# Reading the interface of a minibinder for a Pseudoalteromonas orphan protein

The target is an orphan protein from Pseudoalteromonas tunicata, or possibly one domain of it.

Target sequence: MSIAMASVMFCFNNLNKLQALTLQREVQSARYLQQNSTTQSPALFSGQIPLYEGQIDDIISFFIKQQLSVEQCQIVISGQKLQSSDGSTEPTVLPVPNIVNHMLKHIDCTLIIER

Starting minibinder, 85 residues: SNPRSRLMERDIDNLDLEDLSLIAEQVSRRSPEYAGLLKVSPSDSEEVKKAKYIKGLKEVAKKNPKVREEIADMVEDYVAAQAAQ

The predicted pose of the binder on its target:
């Protein structure tokens, strides 16, 4: 049986410019991208954070201090498709990484599976 | 006298209105006791709004060293972002 390797990102959407800069300073390994066209106003940013256990507290602190909503948050799991090793009739299984469950206990946000 | 404070005050003078307004909103939210120093009127011109934010941020920084350090952090973030362009 071959199981796809998954990468896990925590994302804050719809940040203003100051929030994006603050995220990069306060949360280790955080980066940001502009979400909308550079000609659109106001500029909106997506903050993207590789999700590891050591970052959960900093993510929660930023969420609280910036008064963000759960609707601005998402967890994105990316990776190769799972491949079944046994029978052709069984459903494809994607193991949810434990870090995702830990993060969802604190911020019950949308979970996205990205191919 | 404080070199970080002098640099911050110089750099604040060069921020545009949008950036100043975001910093002022953050300071007002985190330190509501200073919100009155950071108010602008909707009828103020952009130049007047900018002058009010600059004056208010400098006054808050003089009154509270902890908030001054927060303002300096934010200003430095903007300067670093501009330099990276």
């Amino acid at each position: 049986m071959s199981i796809a390797m998954a990468s896990v990102m925590f994302c804050f959407n719809n940040l203003n410019k100051l929030q994006a800069l603050t995220l990069q300073r306060e949360v280790q390994s955080a980066r940001y991208l502009q979400q909308n066209s550079t000609t659109q106003s106001p500029a909106l940013f997506s903050g993207q954070i590789p999700l590891y256990e050591g970052q959960i507290d900093d993510i929660i602190s930023f969420f609280i201090k910036q008064q963000l909503s759960v609707e601005q948050c998402q967890i994105v799991i990316s990776g190769q498709k799972l491949q079944s090793s046994d029978g052709s009739t069984e459903p494809t299984v994607l193991p949810v990484p434990n870090i995702v469950n830990h993060m969802l206990k604190h911020i019950d946000c949308t979970l996205i599976i990205e191919r | 006298s404080n070199p970080r404070s002098r640099l911050m005050e110089r750099d604040i003078d060069n921020l545009d209105l949008e950036d100043l307004s975001l910093i002022a909103e953050q300071v007002s939210r985190r330190s509501p006791e200073y919100a009155g120093l950071l108010k602008v009127s909707p009828s103020d011109s952009e130049e007047v709004k900018k002058a009010k934010y600059i004056k208010g941020l400098k006054e808050v920084a003089k009154k509270n060293p902890k908030v001054r350090e927060e303002i300096a952090d934010m200003v430095e973030d903007y300067v670093a972002a501009q330099a990276a362009q």

Every structure and binding effect described here comes from computation, not experiment.

The binder presents helices 2 and 5 to a largely helical site. Its Leu22, Gln26, Met74 and Tyr78 gather around target Leu18, with Tyr78 also covering target Lys17 and Leu21. Binder Asp19 and Asp77 form salt bridges with target Lys17 and Arg25, respectively, and binder Arg29 hydrogen-bonds to target Gln66. Each step alters the working design, the best so far, and is compared with it.

## Step 1: p.Asp77Asn and p.Ala81Ser

As far as binding the target goes, this pair of changes is predicted to be detrimental. On helix 5, Asn77 trades the salt bridge with target Arg25 for hydrogen bonds to target Thr22 and Arg25, while Ser81 settles against target Leu21. Binder Glu76 picks up a bridge to that arginine, but binder Gln26 and Asp73 lose their packing. Neither change can be blamed separately, and both are dropped.

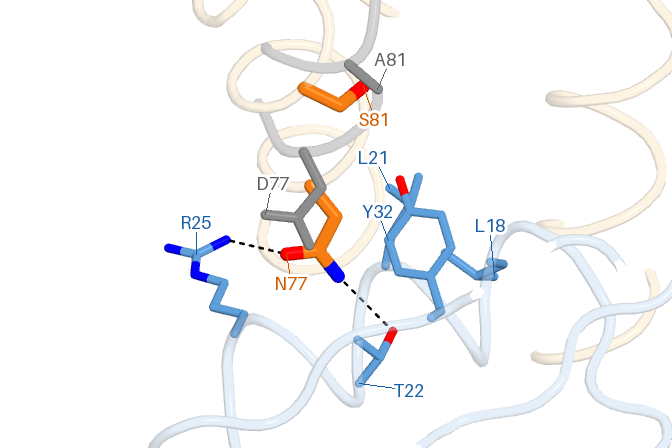
p.Asp77Asn and p.Ala81Ser near target Leu21, Thr22 and Arg25, with old side chains gray, new ones orange and target residues blue. Here and below, any dashes link polar atoms that lie close in one sampled model; a bond that most other predictions lack is treated as absent in the text.

## Step 2: p.Asp77Arg

When introduced into this binder, p.Asp77Arg is predicted to impair binding severely. The complex can no longer be modelled reliably. A positive side chain replaces the acid that paired with target Arg25, so repulsion is a likely cause. Asp77 stays.

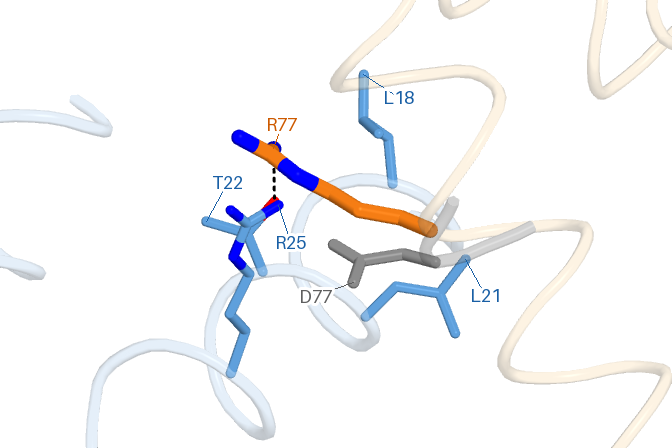
p.Asp77Arg with target Leu21, Thr22 and Arg25.

## Step 3: p.Leu22Val and p.Arg29His

Introduced together, these changes are a major setback for predicted binding, and no dependable binding arrangement emerges. Both shorten helix 2 side chains. Valine may fall short of target Asn16 and Leu18, and histidine may miss target Gln66 and Gln67. The pair is discarded.

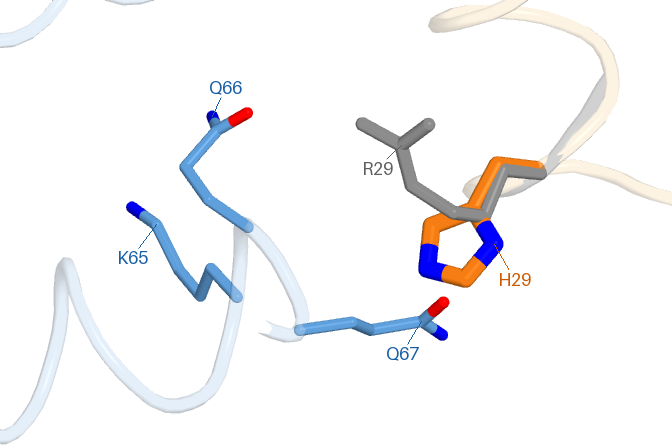
p.Arg29His near target Lys65, Gln66 and Gln67, with the variant laid onto the earlier design's pose.

## Step 4: p.Asp73Phe

For binding the target, p.Asp73Phe is computed to be strongly detrimental. Asp73 on helix 5 rests against target Arg25, whereas phenylalanine only grazes it. A bulky, nonpolar ring may suit this charged spot poorly, though that contact alone hardly explains so large a drop. Asp73 is retained.

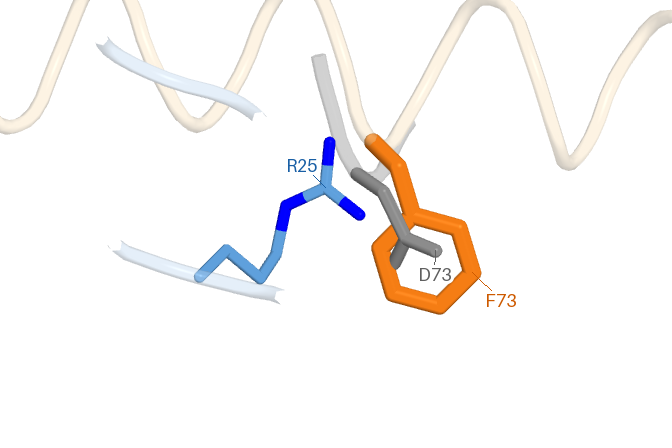
p.Asp73Phe beside target Arg25.

## Step 5: p.Pro3Glu and p.Tyr78Phe

When introduced into this binder, the pair improves predicted binding. Position 3 on helix 1 has no lasting target contact before or after. Phe78 keeps tyrosine's contacts with target Lys17, Leu18 and Leu21, and binder Ala81 now leans on that Leu21. Removing a hydroxyl may suit this greasy patch, but the effect cannot be separated from that of Glu3. Both changes enter the working design.

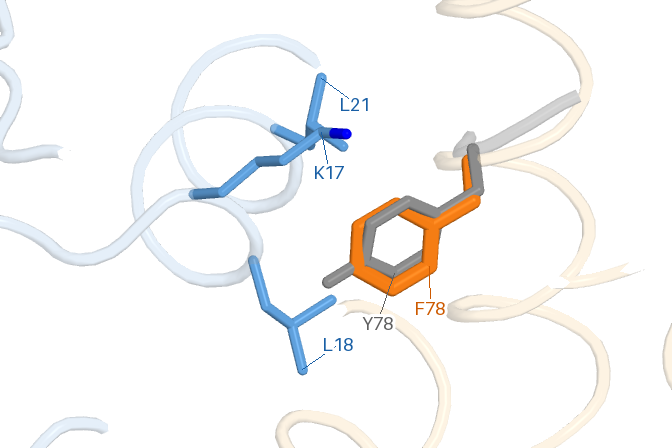
p.Tyr78Phe with target Lys17, Leu18 and Leu21.

## Step 6: p.Leu22Ile and p.Arg30Asp

Introduced into helix 2, these changes are a large predicted setback, leaving the binder's placement uncertain. Isoleucine branches closer to the backbone than leucine and may fit less well against target Asn16 and Leu18. Asp30 might be expected to attract target Lys65, which Arg30 only brushes, but any such benefit fails to rescue the pair. Neither is kept.

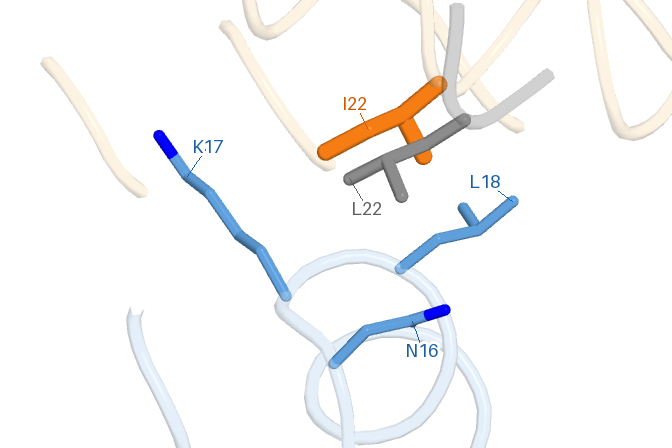
p.Leu22Ile with target Asn16, Lys17 and Leu18.

## Step 7: p.Asp73Glu and p.Ala81Ser

As far as predicted binding goes, this combination is detrimental. In the working design, Asp73 both touches and forms a salt bridge with target Arg25. The longer Glu73 preserves this but approaches the like-charged target Glu26. Ser81 still meets target Leu21, now offering it a polar hydroxyl. Either mismatch could contribute, and the working design stands.

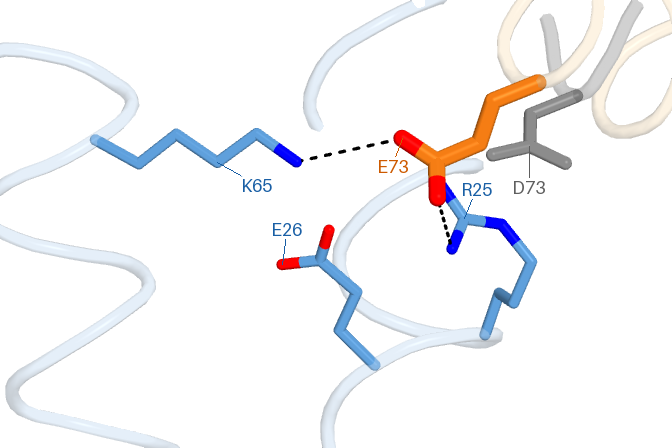
p.Asp73Glu with target Arg25, Glu26 and Lys65.

## Step 8: p.Gln26Met and p.Phe78Tyr

When made together, these changes are predicted to impair binding sharply, and no trustworthy model of the complex results. Met26 removes a polar amide from helix 2 beside target Leu18, while Tyr78 returns a hydroxyl to the same patch. The starting design accommodates Tyr78, so suspicion falls on methionine or the combination. Both are set aside.

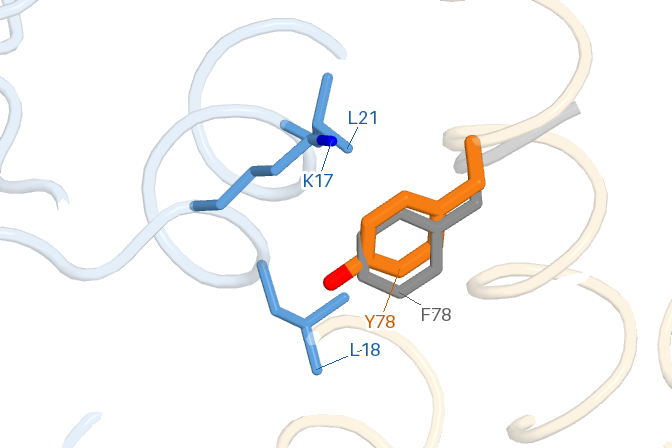
p.Phe78Tyr with target Lys17, Leu18 and Leu21.

## Step 9: p.Asp77Tyr

Introduced into this binder, p.Asp77Tyr is a large improvement for predicted binding. Aspartate lay against target Leu21 and bridged to target Arg25. Tyrosine instead lies along target Thr22, Arg25 and Glu26, hydrogen-bonding to the glutamate. Its broad ring and polar tip probably serve this surface better than a short acid does.

The gain comes even though binder Gln26 leaves target Leu18 and binder Asp73 loses its hold on target Arg25, ending up near target Glu26. Salt bridges to that arginine thus appear replaceable. Tyr77 joins the working design.

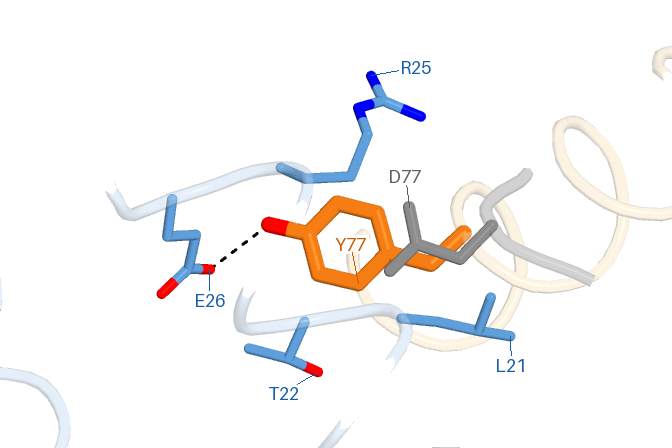
p.Asp77Tyr with target Leu21, Thr22, Arg25 and Glu26.

## Step 10: p.Leu22Ile and p.Phe78Ile

For binding the target, this pair is predicted to be highly detrimental. Leu22 spanned target Asn16, Lys17 and Leu18, and Phe78 spanned target Lys17, Leu18 and Leu21. Each isoleucine retains only target Leu18, which binder Gln26 also touches again. Branching near the backbone may limit how well these side chains spread over the patch. The pair is rejected.

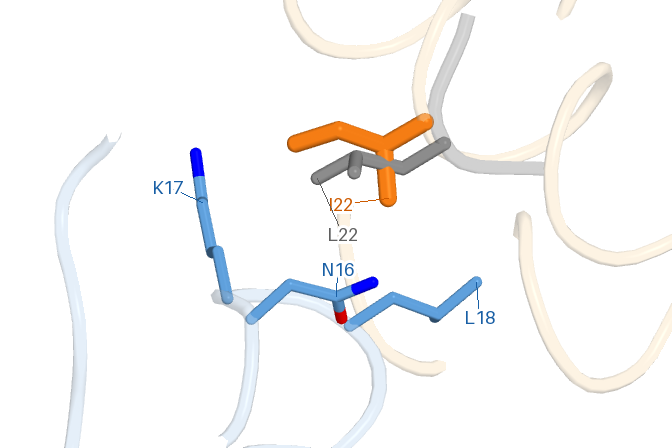
p.Leu22Ile with target Asn16, Lys17 and Leu18.

## Step 11: p.Leu22Pro

When introduced alone, p.Leu22Pro greatly impairs predicted binding, and the model finds no convincing way to seat the binder. Proline lacks both leucine's reach toward target Asn16, Lys17 and Leu18 and a backbone amide hydrogen, so it probably distorts helix 2 as well as removing packing. Leu22 remains.

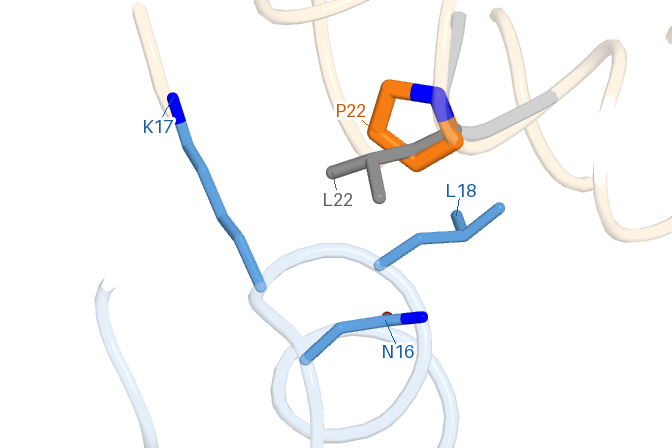
p.Leu22Pro near target Asn16, Lys17 and Leu18, with the variant laid onto the earlier design's pose.

## Step 12: p.Met74Val and p.Ala81Tyr

Introduced into helix 5, these changes are a setback for computed binding. Val74 still touches target Leu18, and Tyr81 reaches target Lys17 as well as Leu21. However, binder Gln26 trades a hydrogen bond with target Gln66 for contact with target Leu18, and binder Tyr77 loses its packing against target Glu26. The altered bulk may shift the interface unfavorably. Neither change is adopted.

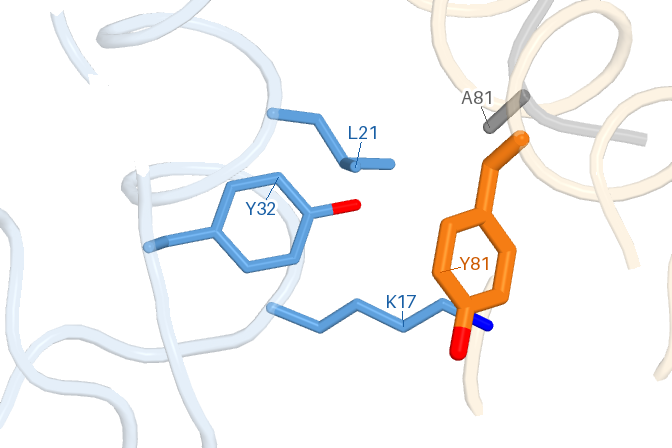
p.Ala81Tyr with target Lys17, Leu21 and Tyr32.

## Step 13: p.Arg29Leu and p.Tyr77Ser

As far as binding goes, the modelled effect of this pair is strongly detrimental. Leu29 rests on target Gln67, which arginine only skimmed. Ser77 gives up tyrosine's packing and its hydrogen bond to target Glu26, and binder Arg30 loses its packing against target Lys65. Binder Glu76 gains a salt bridge with target Arg25, but binder Arg4 also nears that positive charge. Given step 9, losing the ring probably matters, though it is not isolated here. The working design is unchanged.

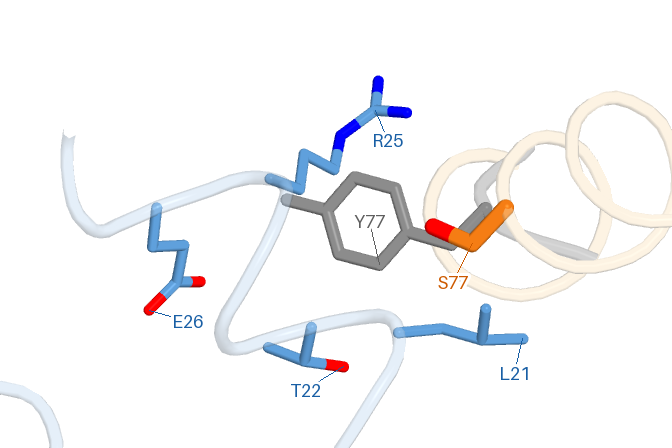
p.Tyr77Ser with target Leu21, Thr22, Arg25 and Glu26.

## Step 14: p.Arg29His

When introduced by itself, p.Arg29His impairs predicted binding. Arginine makes only glancing contact with target Asn16, Gln19 and Gln67, and histidine makes no persistent contact at all. Length or positive charge may matter more than such faint contacts suggest. Arg29 stays.

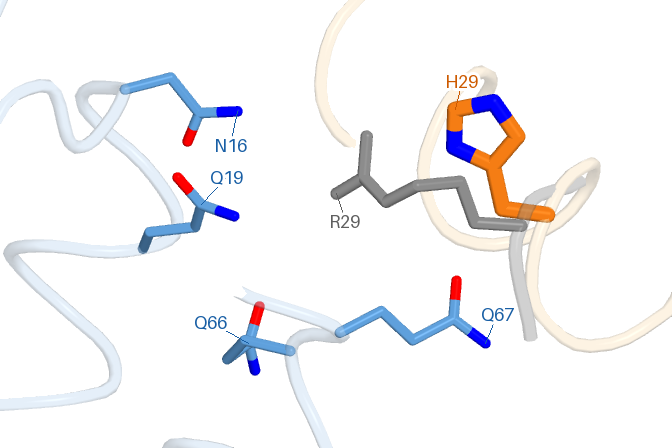
p.Arg29His with target Asn16, Gln19, Gln66 and Gln67.

## Step 15: p.Arg29Lys

Introduced into this binder, p.Arg29Lys is a roughly neutral change for predicted binding. Lysine lightly touches target Gln19, Gln66 and Gln67. Set beside histidine, this suggests that a long, flexible, positive side chain suffices near these amides. With no clear gain, arginine is retained.

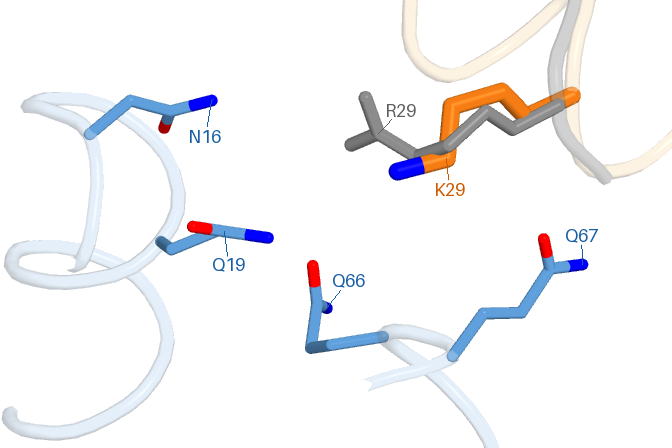
p.Arg29Lys with target Asn16, Gln19, Gln66 and Gln67.

## Step 16: p.Phe78Leu

For binding the target, p.Phe78Leu is predicted to be about neutral. Leucine keeps target Leu18 but lets go of target Lys17 and Leu21, while binder Glu76 gains a possibly compensating salt bridge with target Arg25. A ring is apparently optional here, which hints that the loss in step 10 owes much to Ile22 or to isoleucine's shape. Phe78 stays.

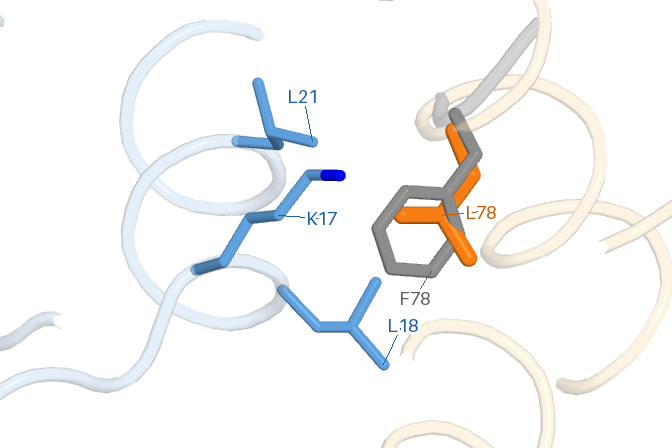
p.Phe78Leu with target Lys17, Leu18 and Leu21.

## Step 17: p.Lys58Ala

When introduced into this binder, p.Lys58Ala has essentially no predicted effect on binding. Position 58 on helix 4 makes no sustained target contact with either side chain, which fits the result. The change is not carried forward.

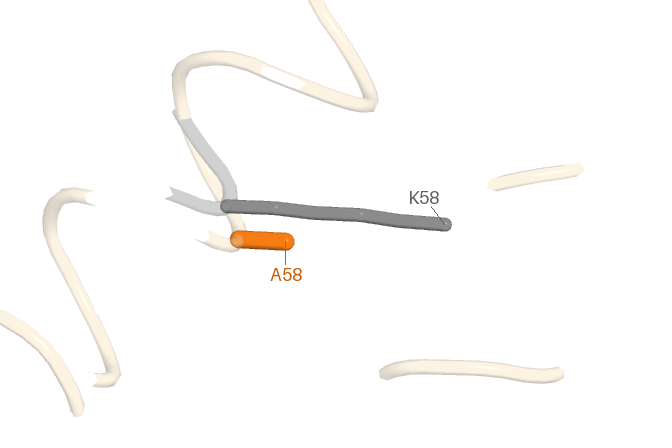
p.Lys58Ala, with no target residue close enough to be drawn.

## What the target wants from a binder

The best design is the one from step 9, carrying p.Pro3Glu, p.Tyr78Phe and p.Asp77Tyr. Its interface is modelled with confidence, and its predicted binding is far better than the starting design's.

Final sequence: SNERSRLMERDIDNLDLEDLSLIAEQVSRRSPEYAGLLKVSPSDSEEVKKAKYIKGLKEVAKKNPKVREEIADMVEYFVAAQAAQ

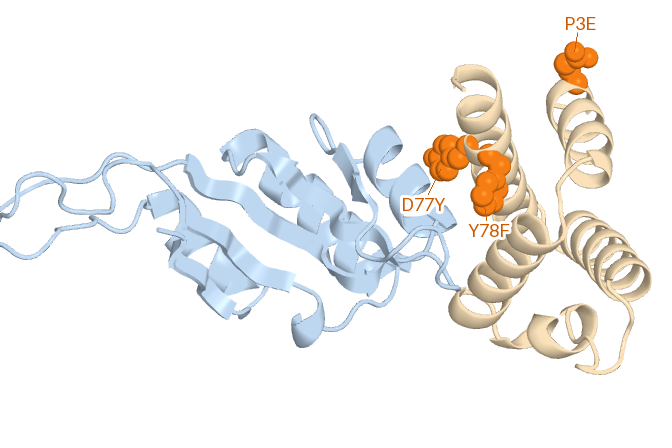
The whole final complex, with the target pale blue, the binder pale orange and side chains that differ from the start as orange spheres.

The predictions favor hydrophobic cover for target Leu18 and Leu21, supplied by binder Leu22, Met74, Phe78 and Ala81. Position 78 accepts phenylalanine or leucine. Every variant replacing Leu22 fares far worse, although only proline is tested alone. The clearest single gain is binder Tyr77, whose ring lies along target Thr22 and Arg25 and whose polar tip can bond to target Glu26.

Around this core, the predictions favor arginine or lysine at binder position 29. The best model also has binder Asp19 paired with target Lys17, binder Gln26 hydrogen-bonded to target Gln66, and binder Arg30 bonded to the backbone of target Lys65, though none of these binder residues is changed on its own.

On the binder, the predictions argue against arginine at 77, phenylalanine at 73, histidine at 29 and proline at 22. On the weaker evidence of paired changes, they also discourage valine or isoleucine at 22, small polar residues at 77, and serine or tyrosine in place of Ala81.